Scientist: The target is the bacterial ribosomal silencing factor RsfS: MDSKEKALKTAEFLHDKKAQDIKILELKELTIITDYFVICSAESTTQVKALAEYLQETMQQEGYKLYGIEGFSHAHWVLMDYGDVIVHIFLEETRRYYDLERLWLDAPRIQIEKITSDKSRAVYR

The starting nanobody, numbered sequentially along its chain, is: DVQLQESGGGLVQAGGSLRLSCAASGSILDFKILGWWRQAPGKEREFVARIIDGEFTRLADSVKGRFTISIDSAENTLALQMNRLKPEDTAVYYCFANLNRDYWGQGTQVTVSS

Modelled complex:
């Protein structure tokens, strides 16, 4: 499975579950740690947990291995490690505090094109 | 500029333990991602363990349950506690840190005799 395809699928699932401000950072040329960060926000800790549970279920159905999930109980910042894709689900205030996006200003960002009822799907620019 | 220096490697019998340490030239807590990788002779460098923001740990399946990664803020070091060592763990172990790019230590040899 292509790591870019995995990153796009996580973003699509998070979008379907109403995650806010979804960003995909391409890190494969910048670090050995992972190929992509997928970062999103939620309005409440209840929504953070719901996003994490939904992503875990949908990614399992797609056959992707989850290497670890951290921060779920407190739900201010949940990290879901899929190896070549690492997903960060933040409460909005917590996201601004840690500012992971600034650490890799040079990383190409893949914007999710509109996901709508028409034939359009997430595409990168 | 970031400088990383590993210590604690050596020769140990199978079943034994070693603790590796990695000192950073700045505060170890400033790094968002810290980790350990290893390279056995004739093999590619492979992931061992990483910690994100001092809290989120992941270990490679081959070492899960035997190794522990942690930050010692008092000593300003990243640590790898290695228990129940096997000959297959023999490798050069590299400290890794990432802020906006990857930084690597020079490596420390771990040799596990049968």
């Amino acid at each position: 499975m292509d790591s870019k395809e995995k990153a796009l699928k996580t973003a699509e699932f998070l979008h379907d579950k109403k995650a806010q401000d979804i960003k995909i950072l391409e890190l494969k040329e910048l670090t050995i740690i992972t190929d992509y960060f997928v970062i999103c926000s939620a309005e409440s800790t209840t929504q953070v947990k719901a996003l994490a549970e939904y992503l875990q279920e949908t990614m399992q159905q797609e056959g992707y291995k989850l290497y670890g999930i951290e921060g779920f109980s407190h739900a201010h910042w949940v990290l879901m490690d899929y190896g070549d894709v690492i997903v960060h689900i933040f409460l909005e205030e917590t996201r601004r505090y840690y500012d992971l996006e600034r650490l890799w200003l040079d990383a190409p960002r893949i914007q999710i094109e509109k996901i709508t009822s028409d034939k359009s799907r997430a595409v990168y620019r | 500029d970031v400088q990383l220096q590993e210590s604690g490697g050596g020769l140990v019998q199978a079943g034994g333990s070693l603790r590796l340490s990695c000192a950073a030239s700045g505060s170890i807590l400033d790094f968002k991602i810290l980790g350990w990788w290893r390279q056995a002779p004739g093999k590619e460098r492979e992931f061992v363990a990483r910690i994100i923001d001092g809290e989120f740990t992941r270990l490679a399946d081959s070492v899960k349950g035997r190794f522990t990664i942690s930050i010692d803020s008092a000593e300003n070091t990243l640590a790898l506690q290695m228990n129940r060592l096997k000959p297959e763990d023999t490798a050069v172990y590299y400290c890794f840190a990432n802020l906006n790019r990857d930084y690597w230590g020079q490596g420390t040899q771990v040799t596990v005799s049968s």

Colleague: Every complex here is modeled, so structures and binding outcomes are predictions, not measurements.

Scientist: How does F96L, in the binder's CDR3, look for binding?

Colleague: Unremarkable, with predicted binding about unchanged. F96 rests against the target's loop residues I32 and I33, while leucine reaches only I33. The ring appears dispensable, but the starting design remains the incumbent.

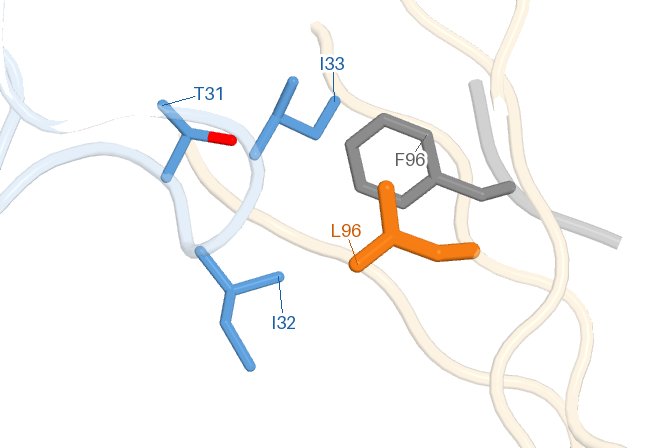
F96L beside target T31, I32 and I33, with the old side chain gray, the new one orange and the target's residues blue. Here and below, any dashes link polar atoms that lie close in one sampled model; the text follows the consensus of the predictions, so the two can differ.

Scientist: Where does the F56Q variant land relative to the incumbent?

Colleague: Far below it in predicted binding. F56, in CDR2, lies across the target's strand residues E70, W77 and L79. With glutamine, no reliable complex emerges, perhaps because a flexible amide covers that surface less well than a flat ring.

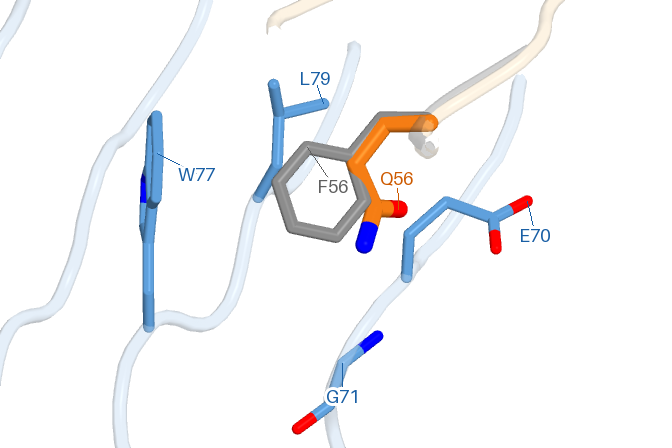
F56Q laid onto the earlier design's pose, with target E70, W77 and L79.

Scientist: Could F96I cost the binder some of its grip?

Colleague: Yes, the predicted grip loosens. Phenylalanine's packing on target I32 and I33 gives way to an uncertain placement of the binder. Since leucine is tolerated, isoleucine's branch near the backbone may be the trouble.

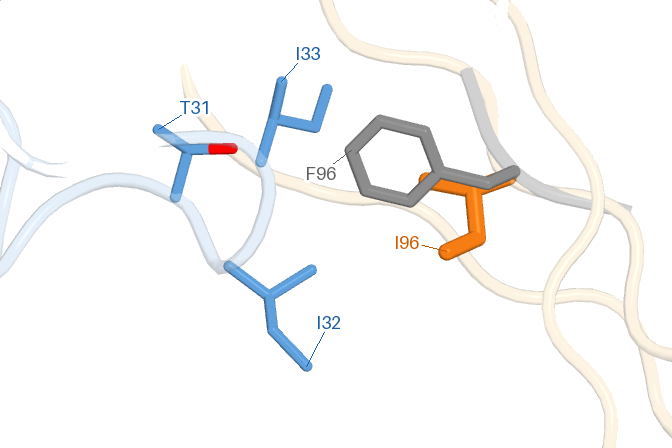
F96I with target T31, I32 and I33.

Scientist: Can you tell me whether I52V improves or worsens binding?

Colleague: It worsens predicted binding greatly. The binder's I52, in CDR2, presses against target L79. Valine is just one carbon smaller, yet the model finds no convincing pose, suggesting that reach matters here.

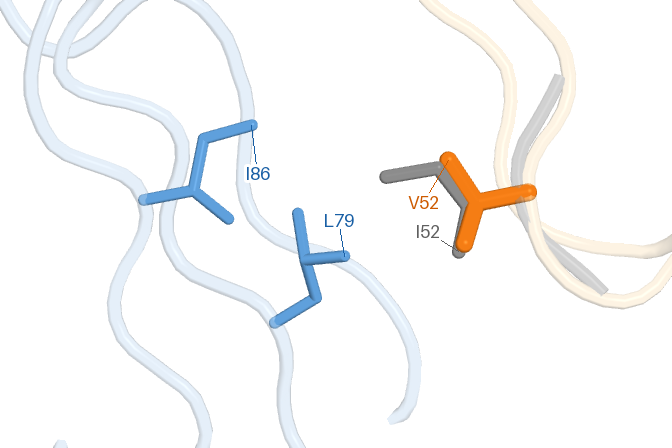
I52V laid onto the earlier design's pose, with target L79 and I86.

Scientist: Is binding enhanced by the R58N variant?

Colleague: No, it is predicted to be much diminished. R58, in CDR2, leans on target Y67 and forms a salt bridge with target D81. Short, neutral asparagine probably replaces neither role, and the complex becomes uncertain.

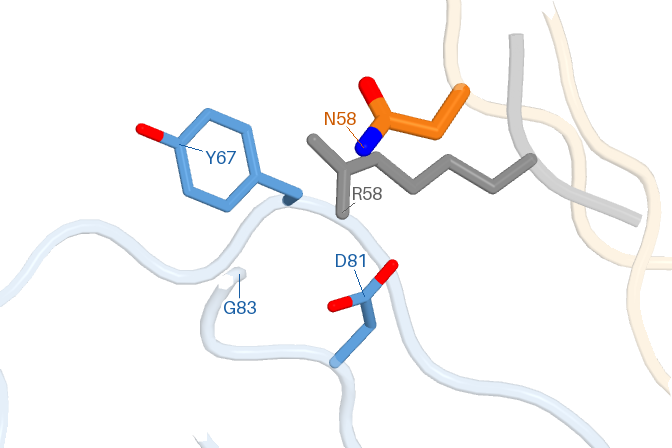
R58N with target Y67, D81 and G83.

Scientist: How does F56Y look?

Colleague: Very poor; predicted binding deteriorates sharply. Tyrosine keeps the ring that meets target E70, W77 and L79, yet gives no dependable pose. Its added hydroxyl may not fit there.

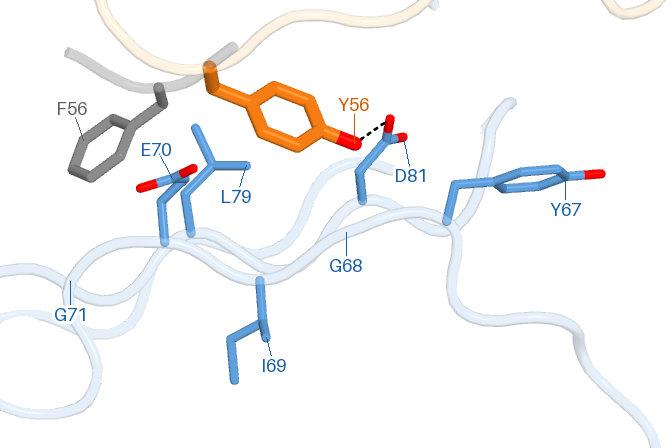
F56Y with target Y67, E70, L79 and D81.

Scientist: Where does L99F land against the incumbent?

Colleague: Below it, by prediction. The binder's L99, in CDR3, only grazes target L103, and phenylalanine leaves the docking unsettled. Bulk could be the problem, though so faint a contact explains little.

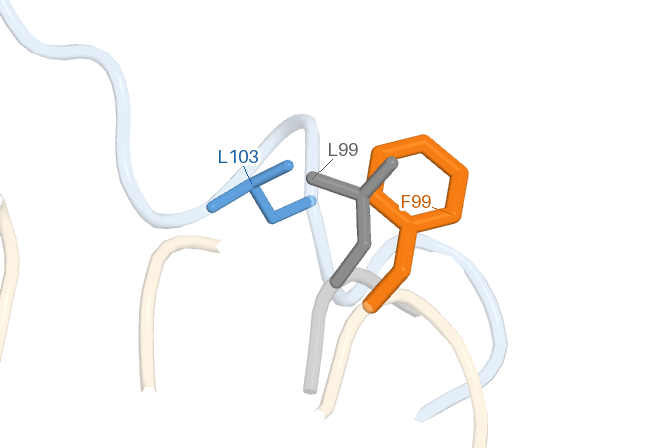
L99F with target L103.

Scientist: Could N100K weaken the grip?

Colleague: No, the modeled grip stays much as before. N100, in CDR3, has no lasting contact with the target, and lysine merely brushes target L30, apparently too lightly to matter.

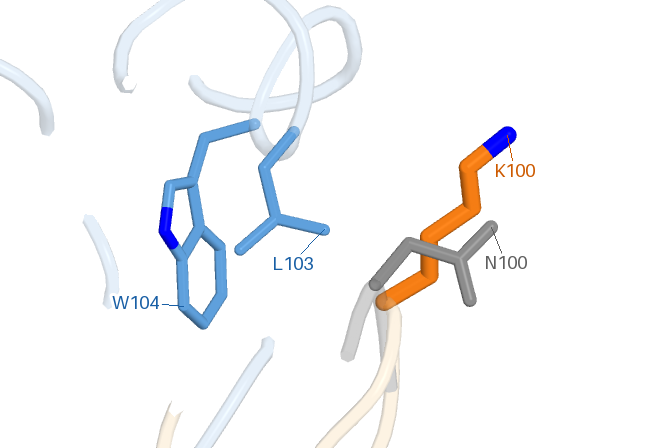
N100K with target L103 and W104.

Scientist: Does the binder's I33W improve or worsen binding?

Colleague: Neither; the prediction is neutral. This CDR1 isoleucine touches the target's I33 and W104, whereas tryptophan meets the target's I33, F37 and I86. The binder's N98 also gains packing on target I33, but its K32 loses target L103. Gains and losses may cancel.

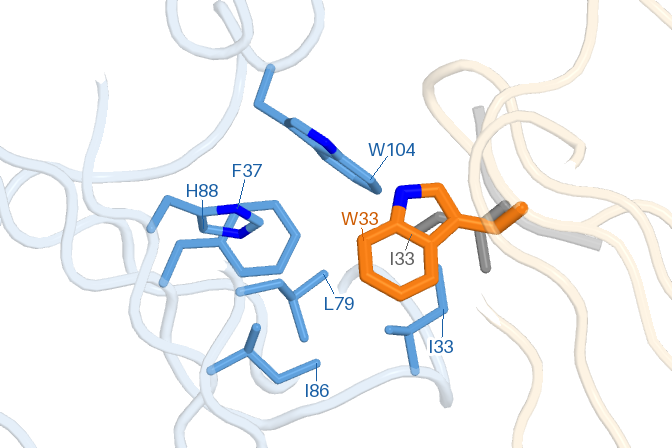
Binder I33W with target I33, F37, I86 and W104.

Scientist: Does R101G enhance binding?

Colleague: No, computed binding is diminished. R101, in CDR3, only skims target L30, so lost contact hardly accounts for the variant's doubtful pose. Glycine might make the loop too flexible.

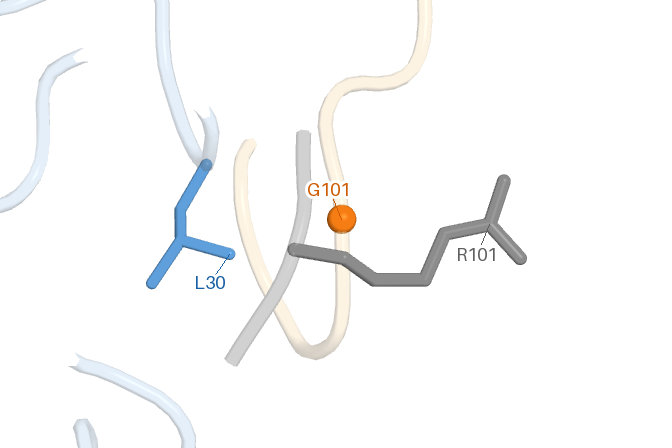
R101G with target L30.

Scientist: How does N100T look?

Colleague: Unremarkable, with little predicted change. Like asparagine, threonine makes no persistent target contact. The binder's K32 gains a hydrogen bond to target L103's backbone and packs against target W104, which the binder's N98 lets go.

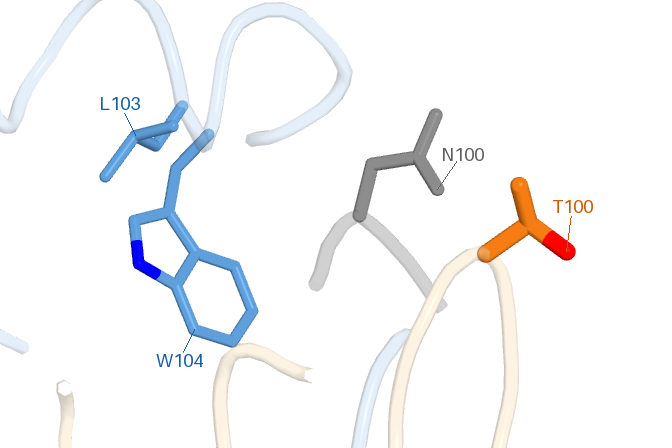
N100T with target L103 and W104.

Scientist: And where does N100V land?

Colleague: Below the incumbent in the predictions. Asparagine has no stable contact to lose, yet valine yields no trustworthy pose. Similarly shaped threonine is tolerated, as is lysine, so this position may prefer a polar side chain.

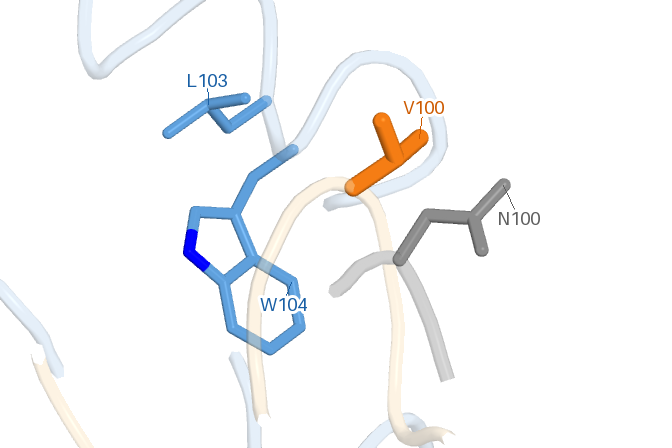
N100V with target L103 and W104.

Scientist: Could F96Q cost some grip?

Colleague: No, the predicted grip holds about steady. Like leucine, glutamine keeps target I33 and loses I32. The binder's N98 switches from packing to hydrogen bonding with target W104, and its D102 gains a backbone hydrogen bond with target L30. Shape seems more important than hydrophobicity at 96.

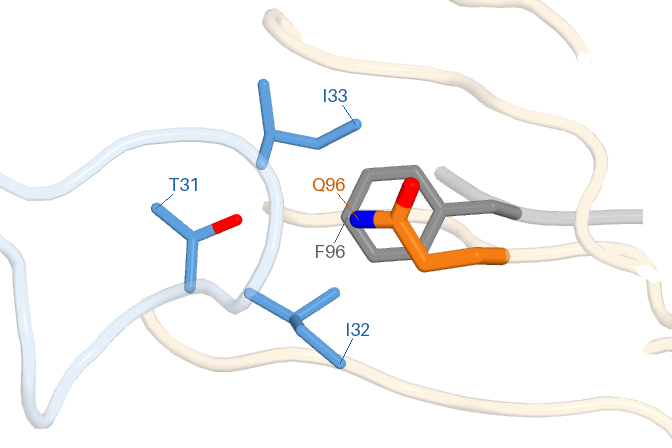
F96Q with target T31, I32 and I33.

Scientist: Can you tell me whether D53W helps or hurts?

Colleague: It improves predicted binding greatly. D53, in CDR2, packs only against target W77. Tryptophan keeps that and extends to the target's helical Y98 and L100, although the binder's N98 loses target W104. This largely nonpolar patch probably suits a hydrophobic group better than a carboxylate. D53W becomes the incumbent.

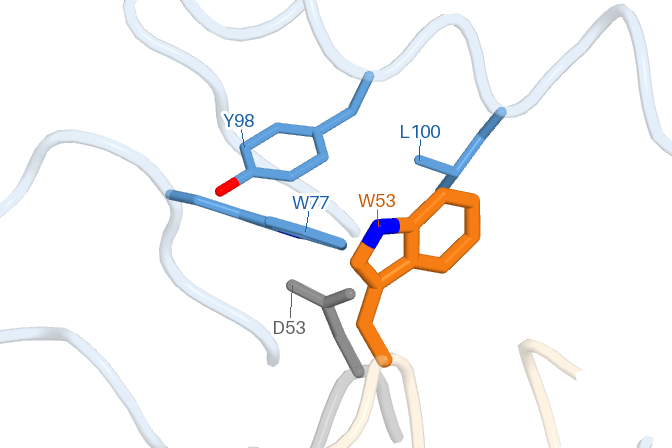
D53W with target W77, Y98 and L100.

Scientist: Is binding enhanced by adding F56H?

Colleague: No, it is much diminished in the model. Histidine keeps phenylalanine's packing on target E70, W77 and L79 and adds a hydrogen bond to E70, but the binder's I52 loses target L79. Those changes don't clearly explain so large a drop. D53W alone stays the incumbent.

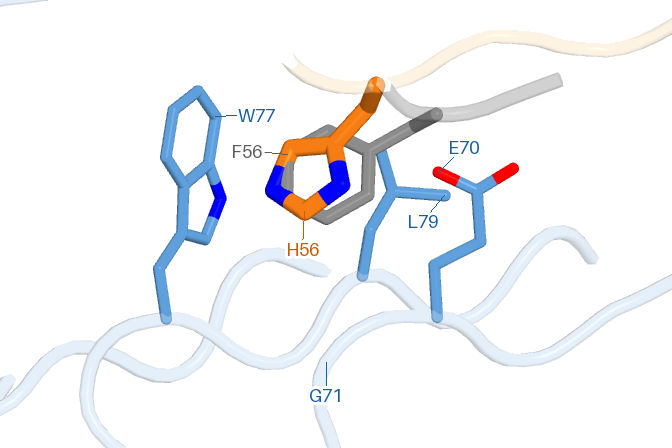
F56H with target E70, G71, W77 and L79.

Scientist: How does F56I look?

Colleague: Very poor; predicted binding falls steeply, and the binder has no settled position. Branched isoleucine presumably cannot lie across target E70, W77 and L79 as the ring does.

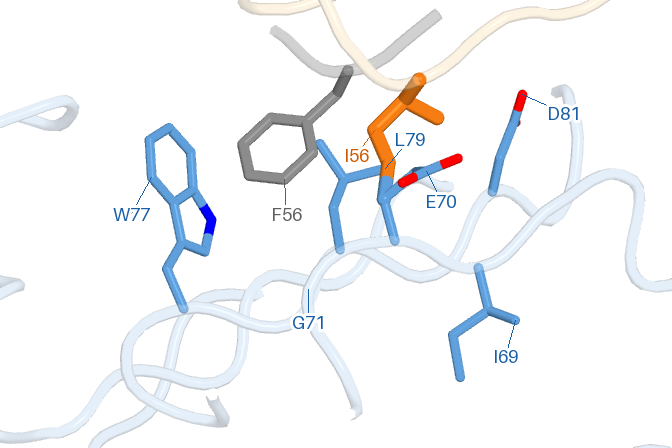
F56I with target E70, W77, L79 and D81.

Scientist: Where does W53L land relative to the incumbent?

Colleague: Above it in predicted binding. Leucine keeps target W77 and trades Y98 and L100 for L103. The binder's K32 gains a hydrogen bond to target L103's backbone and packing on target W104. The binder's N98 shifts its hydrogen bond from target T31 to target L30's backbone, and its I52 loses target L79. A smaller hydrophobic group may let the binder seat better. L53 is carried forward.

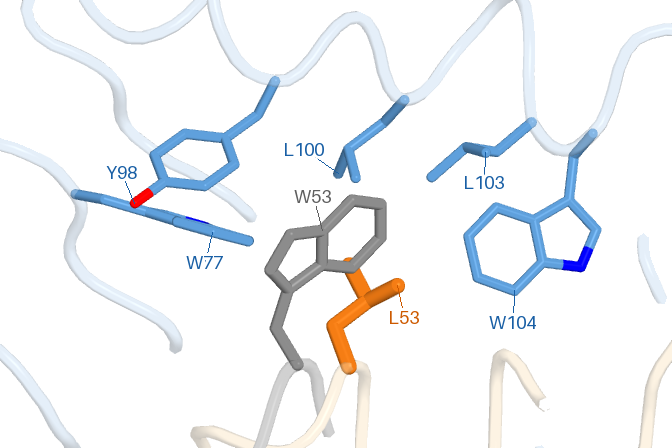
W53L with target W77, Y98, L100 and L103.

Scientist: Could K32A, in CDR1, loosen the grip?

Colleague: Yes, the predicted grip loosens considerably. Alanine still touches target L103 and W104 but loses lysine's hydrogen bond to L103's backbone. New hydrogen bonds, from the binder's N98 to target W104 and its N100 to target D106, apparently don't compensate. K32 stays.

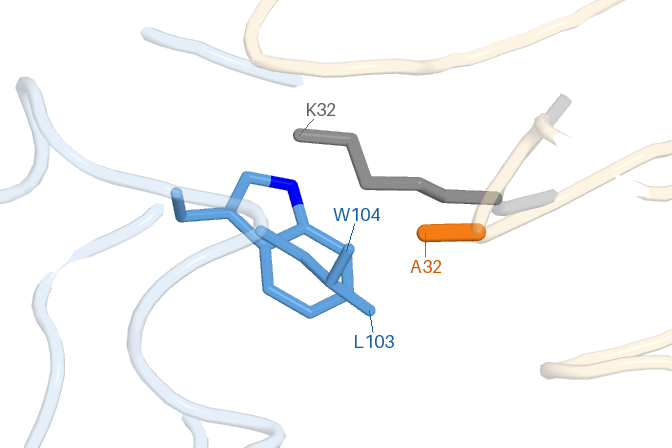
K32A with target L103 and W104.

Scientist: Does F56H improve or worsen binding with L53 in place?

Colleague: It improves predicted binding greatly and becomes the incumbent. Histidine again keeps the packing on target E70, W77 and L79, but now hydrogen bonds to W77's backbone. The binder's E55 also gains packing on target W77 and Y98, with a hydrogen bond to Y98. The two histidine variants differ only at 53, so leucine may permit a CDR2 arrangement that tryptophan obstructs.

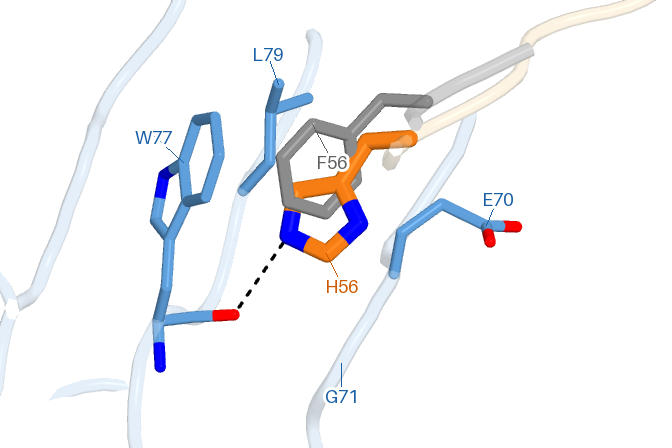
F56H with target E70, G71, W77 and L79.

Scientist: Which design is best overall?

Colleague: D53L+F56H, predicted to bind far better than the start, with a confidently modeled interface: DVQLQESGGGLVQAGGSLRLSCAASGSILDFKILGWWRQAPGKEREFVARIILGEHTRLADSVKGRFTISIDSAENTLALQMNRLKPEDTAVYYCFANLNRDYWGQGTQVTVSS

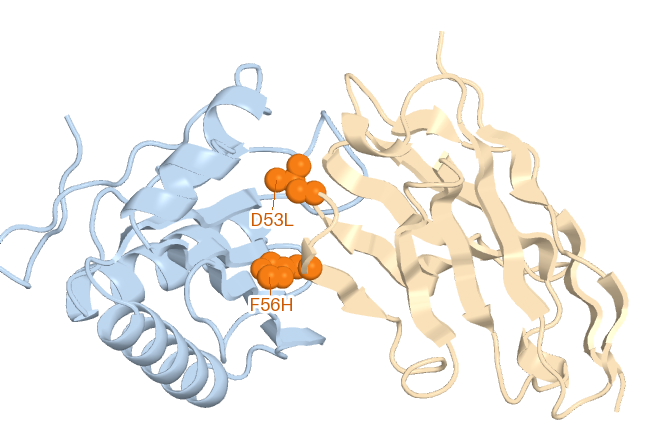
The final complex, with the target pale blue, the binder pale orange and the side chains that differ from the start as orange spheres.

Scientist: What does this target want from a binder?

Colleague: The predictions favor close CDR2 packing around target W77 and L79: isoleucine at 52, a hydrophobic residue at 53, preferably leucine, and a compact ring at 56. Histidine is best there alongside L53, but does badly alongside W53. They also favor R58's salt bridge to target D81 and K32's hydrogen bond to target L103's backbone.

In the final model, the binder's R50 also pairs with target D81, and its D61 with target K65. Its W37, F96, D102 and W104 hold the target's T31 to I33 loop, though only 96 is varied among these.

The predictions argue against shortening binder positions 32, 52 or 58, and against glutamine, tyrosine or isoleucine at 56. In CDR3 they disfavor isoleucine at 96, phenylalanine at 99, valine at 100 and glycine at 101, even though the last three positions have little or no contact with the target.